Researcher: How does an antibody grip a site of acidic side chains, exposed backbone and scattered hydrophobic patches, where polar groups need new partners once they lose water? The target is a thiamine-binding protein domain-containing protein.

Its sequence: MLLAFAVAPTTTSSAEGAVTSAVARAVKIVRESGLPYETTSMFTTIEGEWDEVMSVVKAATDAVAEVSPRVSLVMKADIRAGRSDEMHGKLERLESAIAELG

The starting Fv: VH: EVQLLESGGGLVQPGGSLRLSCAASGFISNIHIMAWVRQAPGKGLEWVSRIRSLIGSTHYADSVKGRFTISRDNSKNTLYLQMNSLRAEDTAVYYCAGAENEVDPDGLRARPARLAHWGQGTLVTVSS VL: DIQMTQSPSSLSASVGDRVTITCRASQSINDYLAWYQQKPGKAPKLLIYKASTLQTGVPSRFSGSGSGTEFSLTISGLQPDDFATYYCQQYSSSPYTFGQGTKVEIK

A model of the two together, with the target as the first chain:
């Protein structure tokens, strides 16, 4: 499955250094998961099995929750049986279709 | 550099059990997937199982599912393969392998891992 | 599971020859293909990943090409050290299946 997610503190009384450290820890969790990922300006997209993906999202959310009593989590999943590498395959198919429009 | 060393191979009867170990050492921070790959005498390479280092999720080849269990001890940097209900067709050299993620220079994208690191293998013989 | 089919199963060649080994996937694997070299009694050694990227320390006489379902490994100017068995592997989806192998023998 593909999952795009964004996690952020909505209210914090913590020092800016503690917030930056918690966000960095959340990013490190994604990078160390062993799952394929791509980070854009608004979202991080990860690809894996349901339980793999959700365990990473939970760990990232918990890292932000350490410095904020309220956390915003937004997710969108694309779930397709028997498919892999959809993150990069979707982009390739789109670029090919654009090129064909000539 | 990464070093992988398998142990625990030997002779076992059909229906028996054996536990393989793989000790990992050196620069292992980039090894996010550990795997077992086997090779029967005179045959090709066969994927057996893998585990993801951080999240602990596992995958098994259909030929071993329900009989083999992959696990790890991160405090000892050791990978295990518990093999139960062994059959003659499980006779093989078992390799431990480590996979590196390919991370773009800006750190914003990682692609599927490749098996860059291999141990020497340990022989498992299943016969009466 | 994705089936990987190598061709040929064996070949005979002389030092200095150019040899090409092919690998076909049963469905698209984009460029997530690796090539391994294995000598008798030794572990496999990664040569190429992402279809065409040389692993560090691998001689430039090895090259890979292809994407999607069809791939090749080429050895330009075969050396005595290159007589071995070569395997392709897809790492697009688990299980990460191998081809059957290609034995490169001295003529």
């Amino acid at each position: 499955m593909l999952l795009a997610f964004a996690v952020a503190p909505t209210t914090t009384s913590s020092a800016e250094g503690a917030v930056t450290s918690a966000v960095a820890r959340a990013v490190k969790i994604v990078r160390e998961s062993g799952l394929p990922y791509e980070t854009t300006s608004m979202f991080t997209t990860i690809e894996g099995e349901w339980d793999e993906v959700m365990s990473v999202v939970k760990a990232a959310t918990d890292a932000v929750a350490e410095v904020s009593p309220r956390v915003s989590l937004v997710m969108k999943a694309d779930i397709r049986a028997g498919r892999s590498d959809e993150m990069h395959g979707k982009l390739e198919r789109l670029e090919s279709a654009i090129a064909e429009l000539g | 550099e990464v070093q992988l060393l398998e142990s625990g191979g030997g002779l076992v009867q059909p229906g028996g059990s054996l536990r393989l170990s793989c000790a990992a050492s050196g620069f292992i921070s980039n090894i996010h997937i550990m795997a077992w790959v086997r090779q029967a005498p005179g045959k090709g390479l066969e994927w057996v199982s893998r585990i993801r280092s951080l999240i602990g999720s596992t995958h098994y080849a259909d030929s071993v599912k329900g009989r083999f269990t992959i696990s790890r001890d991160n405090s000892k940097n050791t990978l295990y393969l518990q093999m139960n209900s062994l059959r003659a067709e499980d006779t093989a050299v078992y390799y431990c392998a480590g996979a590196e993620n390919e991370v773009d220079p800006d750190g914003l994208r990682a692609r599927p891992a490749r098996l860059a690191h291999w141990g020497q293998g340990t022989l498992v013989t299943v016969s009466s | 599971d994705i089936q990987m089919t190598q061709s040929p199963s064996s070949l005979s060649a002389s030092v200095g020859d150019r040899v090409t080994i092919t690998c076909r996937a049963s469905q698209s694997i984009n460029d997530y293909l690796a090539w391994y070299q294995q000598k008798p009694g030794k572990a496999p050694k990664l040569l190429i990943y992402k279809a065409s990227t040389l692993q560090t320390g691998v001689p430039s006489r090895f090259s890979g090409s292809g994407s999607g379902t069809e791939f090749s490994l080429t050895i330009s100017g075969l050396q005595p050290d290159d007589f071995a068995t070569y395997y392709c592997q897809q790492y697009s989806s688990s299980p990460y299946t191998f081809g059957q192998g290609t034995k490169v023998e001295i003529k």

Modeller: All structures and binding outcomes here are computed predictions, not assay measurements. HC and LC mark the antibody's heavy and light chains, each numbered sequentially, and unprefixed residues are the target's. Initially, CDR-H2 gathers around E52, CDR-H3 pairs with the strand from Y37 to T39, and the LC meets S84, D85 and H88.

Researcher: If we make LC Y32→H, do we lose affinity?

Modeller: No, predicted affinity is kept. This CDR-L1 tyrosine rests against D85 and hydrogen-bonds to H88. Histidine still leans on D85 and bonds to it instead, apparently an even trade. The starting design remains the baseline.

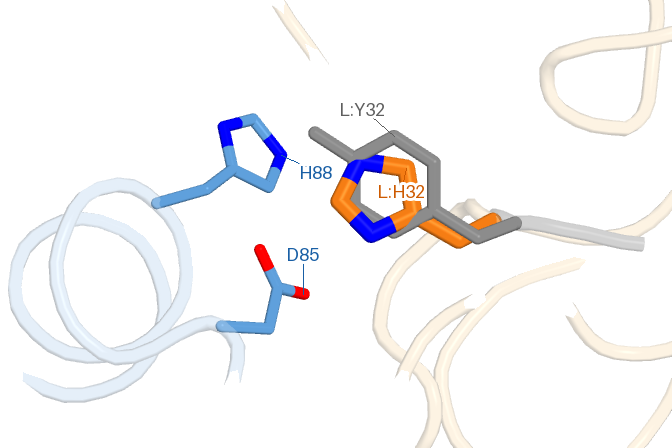
LC Y32→H beside D85 and H88, with the old side chain gray, the new one orange and target residues blue. These views use one predicted model apiece and draw its polar contacts as dashes; only those that persist from model to model count as bonds in the text.

Researcher: Is the variant with HC R52→Y and HC I55→F a stronger binder?

Modeller: No, it is predicted to bind about as well, so neither is kept. In CDR-H2, tyrosine stays against L35 and E52 but loses arginine's salt bridge to E52 and hydrogen bond to the G34 backbone. Phenylalanine keeps V56 and exchanges L35 and E52 for I29, S55 and A59, while HC N101 gains a bond to G34. These gains may offset the losses.

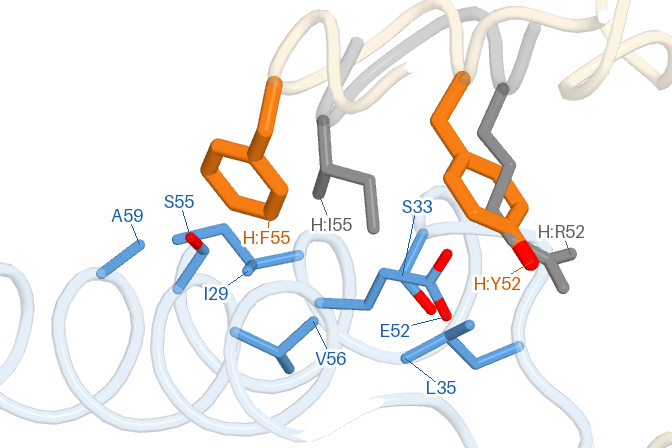
HC R52→Y and HC I55→F among I29, L35, E52, S55, V56 and A59.

Researcher: In the model, do HC N101→L and HC V103→I tighten or loosen the complex?

Modeller: Neither; modelled binding is about unchanged, and the baseline stands. In CDR-H3, leucine lies against G34 as asparagine does, and isoleucine, like valine, only grazes Y37. The added hydrophobic surface finds no new partner.

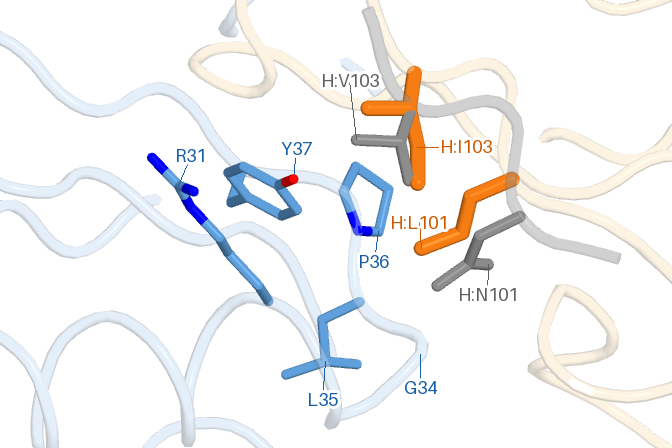
HC N101→L and HC V103→I near G34, L35 and Y37.

Researcher: If the baseline acquires HC L108→A and LC Y32→F, which way would binding move?

Modeller: Probably nowhere; the prediction stays flat, and both are set aside. Alanine loses leucine's packing on T39 but preserves the hydrogen bond between their backbones, which needs no large side chain. Phenylalanine stays against D85 but, lacking the hydroxyl, drops the H88 bond. Both lost contacts look dispensable.

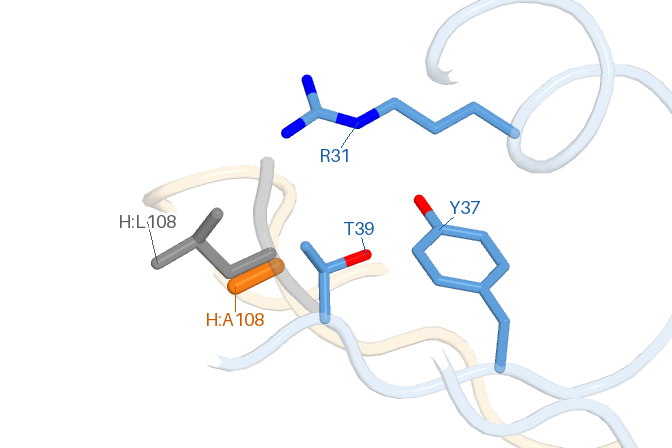
HC L108→A with R31, Y37 and T39.

Researcher: What do HC R52→N and HC S57→R do to binding?

Modeller: Nothing notable; predicted binding holds steady, as does the baseline. Asparagine replaces arginine's contacts with a bond to the S33 backbone. Nearby, the new arginine loses serine's bond to E52 but lies against D51 and E52, and HC H59 gains contact with E49 and E52. Placing a positive charge beside these acids may compensate for the one removed.

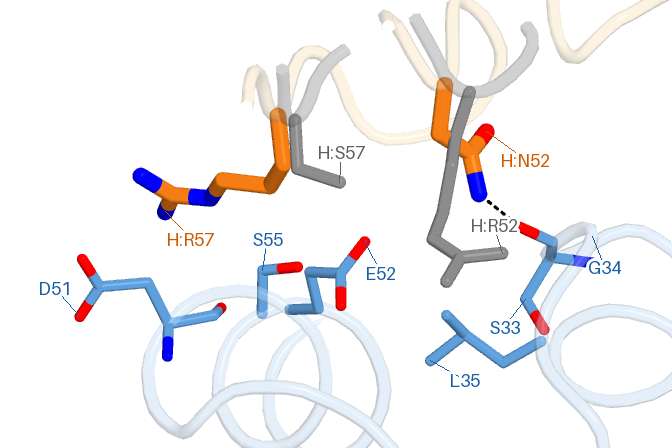
HC R52→N and HC S57→R near S33, G34, D51 and E52.

Researcher: If we make HC A110→W and HC R111→Y, do we lose affinity?

Modeller: Yes, predicted affinity falls sharply, and both are discarded. The CDR-H3 alanine sits against Y37, their backbones hydrogen-bonded, while the arginine only brushes H88. Tryptophan may be too bulky for that close pairing, but the variant has no reliable pose and neither substitution is isolated.

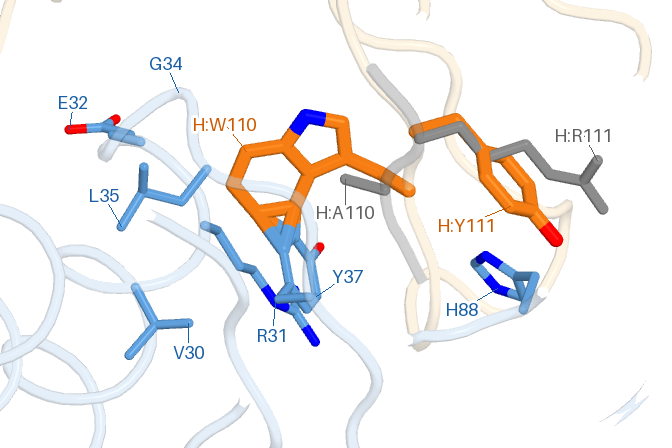
HC A110→W and HC R111→Y with R31, L35, Y37 and H88.

Researcher: Is the variant with HC R52→H and LC Y32→H a stronger binder?

Modeller: No, it is predicted to be weaker, so the baseline stays. Its placement is too uncertain to assign contacts. Since the LC substitution alone is neutral, suspicion falls on the HC one or the combination. A short, mostly uncharged histidine would struggle to reproduce arginine's salt bridge with E52.

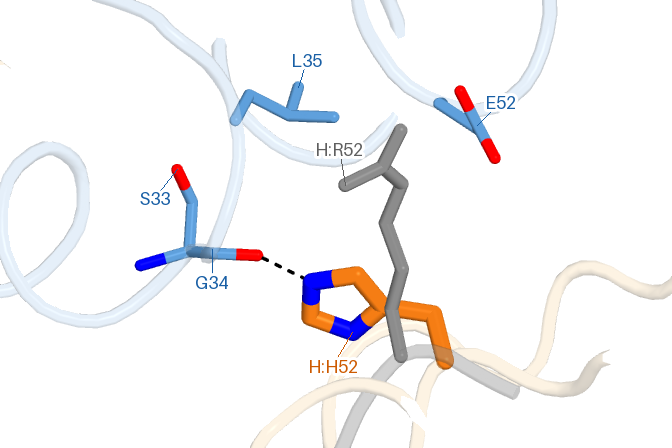
HC R52→H beside S33, G34, L35 and E52.

Researcher: Does LC S93→A tighten or loosen the modelled complex?

Modeller: Neither; computed binding is about the same, and serine stays. Both residues scarcely reach S84 from this CDR-L3 position, so the hydroxyl seems to contribute little.

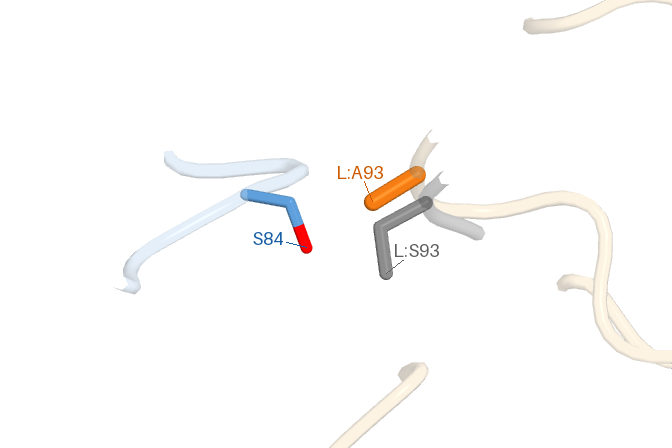
LC S93→A near S84.

Researcher: Suppose the baseline acquires LC S92→L and LC S94→Y. Which way would binding move?

Modeller: Upward, by a large predicted margin, and this becomes the baseline. In CDR-L3, leucine trades serine's hydrogen bond to S84 for packing against S84 and D85. Neither residue at LC 94 contacts the target steadily. Elsewhere, HC I33 replaces HC H32 against G34, and HC L54 shifts from S33 to I29. Burying surface may be worth more than a bond that water can also supply, but this step cannot divide the credit between the substitutions.

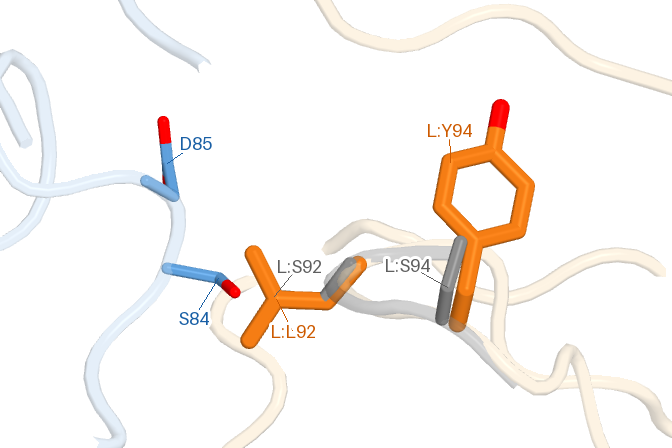
LC S92→L and LC S94→Y with S84 and D85.

Researcher: What do HC R52→S and LC N30→S do to binding?

Modeller: They greatly weaken predicted binding and are dropped. The HC serine bonds to the S33 backbone, giving up arginine's hold on G34, L35 and E52. The LC serine, in CDR-L1, hardly reaches D85, to which asparagine hydrogen-bonds. Two target acids each lose a partner, which plausibly explains the cost.

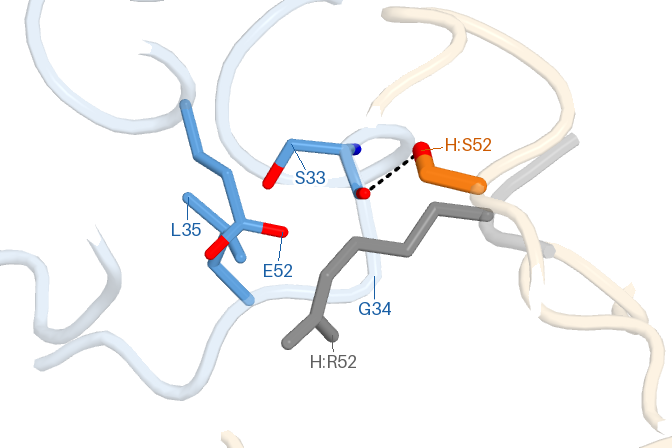
HC R52→S beside S33, G34, L35 and E52.

Researcher: If we make HC N101→Q, do we lose affinity?

Modeller: No, we gain predicted affinity, and glutamine joins the baseline. By this step, asparagine only skims G34 and L35. Glutamine hydrogen-bonds to the backbone of both and rests against G34. Its extra methylene probably brings the amide within reach, whereas the earlier leucine has no polar side chain to offer.

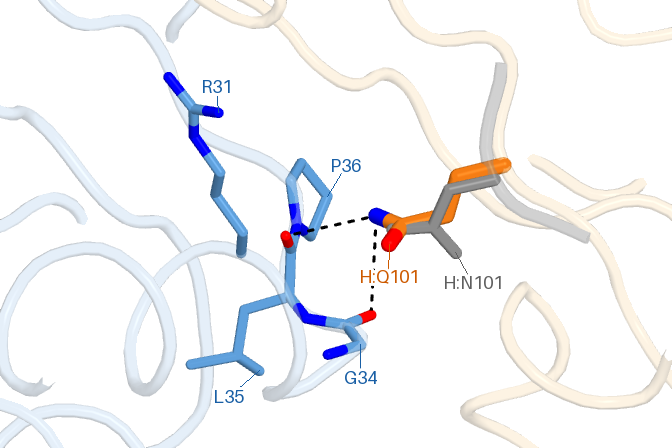
HC N101→Q with R31, G34, L35 and P36.

Researcher: Is the variant with HC R52→N alone a stronger binder?

Modeller: No, it is a weaker binder in the model, so arginine stays. Asparagine again bonds to the S33 backbone, losing the E52 salt bridge and G34 bond. HC L54 slips from I29 back to S33, and HC I55 picks up L35. This fits compensation by HC S57→R in the earlier pair, although the baselines differ.

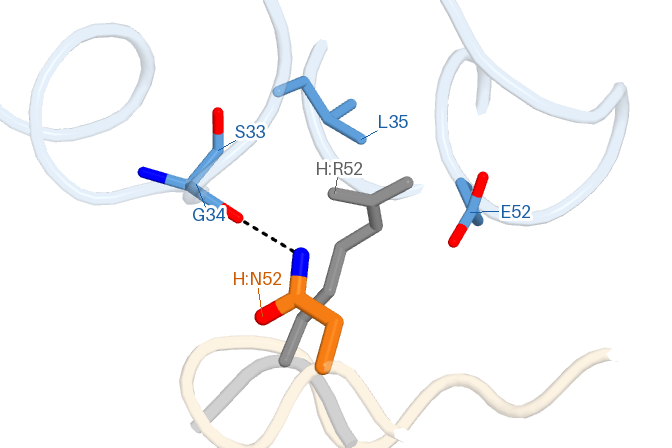
HC R52→N beside S33, G34, L35 and E52.

Researcher: Do HC S57→R and HC A110→W tighten or loosen the complex?

Modeller: They loosen the modelled complex greatly, and neither is kept. Serine's bond to E52 and alanine's pairing with Y37 are at stake, but no dependable pose shows their fate. Both variants containing this tryptophan fare badly, suggesting crowding at the strand without proving it.

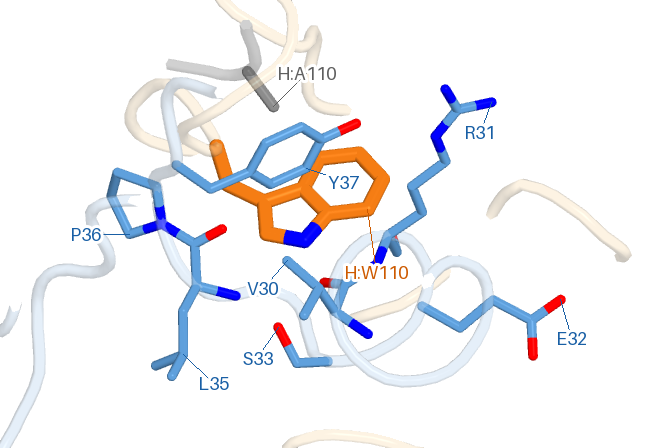
HC A110→W, laid onto the baseline's pose, near R31, L35, P36 and Y37.

Researcher: If the baseline acquires HC S57→E and HC R109→Q, where would binding go?

Modeller: Steeply downward, the model predicts, so the baseline stands. Serine bonds to E52, and the CDR-H3 arginine lies against E38. The variant cannot be placed reliably, but adding negative charge beside one acid and removing positive charge beside another could both hurt.

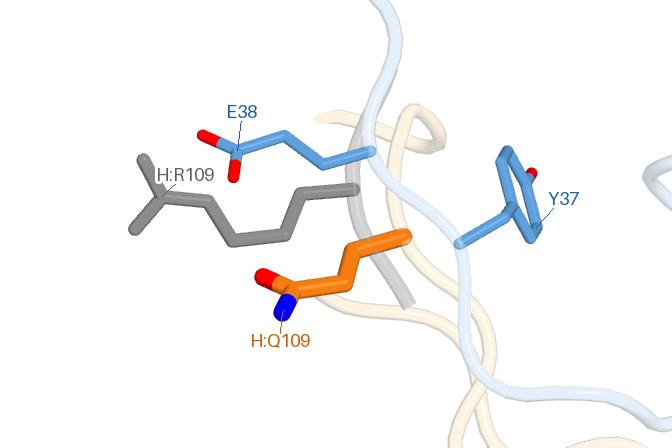
HC R109→Q with Y37 and E38.

Researcher: What does HC I55→V do to binding?

Modeller: It weakens predicted binding, so isoleucine stays. Isoleucine touches E52 and V56 on a target helix. Valine, one carbon smaller, touches S33 and E52 but misses V56, and the salt bridge from HC R50 to E52 disappears. The longer side chain may help seat CDR-H2.

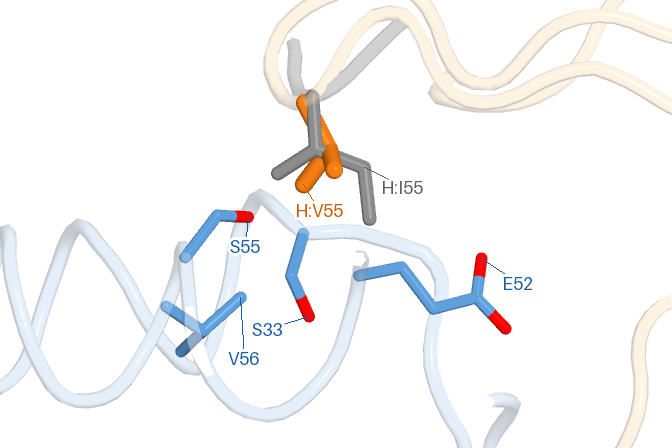
HC I55→V among S33, E52, S55 and V56.

Researcher: Which design comes out best overall?

Modeller: The one carrying LC S92→L, LC S94→Y and HC N101→Q. It is predicted to bind far better than the start, with moderate confidence in its interface.

Its sequence: VH: EVQLLESGGGLVQPGGSLRLSCAASGFISNIHIMAWVRQAPGKGLEWVSRIRSLIGSTHYADSVKGRFTISRDNSKNTLYLQMNSLRAEDTAVYYCAGAEQEVDPDGLRARPARLAHWGQGTLVTVSS VL: DIQMTQSPSSLSASVGDRVTITCRASQSINDYLAWYQQKPGKAPKLLIYKASTLQTGVPSRFSGSGSGTEFSLTISGLQPDDFATYYCQQYLSYPYTFGQGTKVEIK

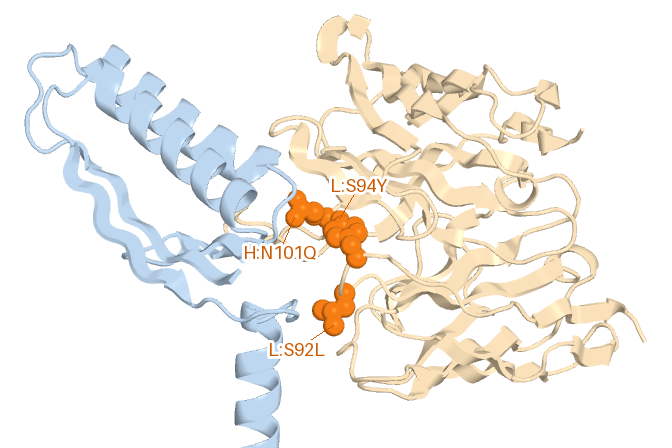
The whole final complex, with the target pale blue, the binder pale orange and side chains that differ from the start as orange spheres.

Researcher: So what does this target want from a binder?

Modeller: Around E52, the predictions favor positive charge and hydrogen-bond donors, supplied by HC R50, HC R52 and HC S57, plus a hydrophobic side chain at HC 55 long enough to reach V56. They favor glutamine at HC 101 for the backbone of G34 and L35. Along the strand, HC G107, HC L108 and HC A110 bond through their backbones, and HC 110 probably needs to stay small. In the LC, they favor leucine at 92 together with tyrosine at 94, with LC N30 retained as a partner for D85.

They disfavor shortening HC I55 or removing HC R52 without compensation. On the less certain evidence of paired substitutions, they also argue against bulk at HC 110 and a more negative surface facing E38 and E52.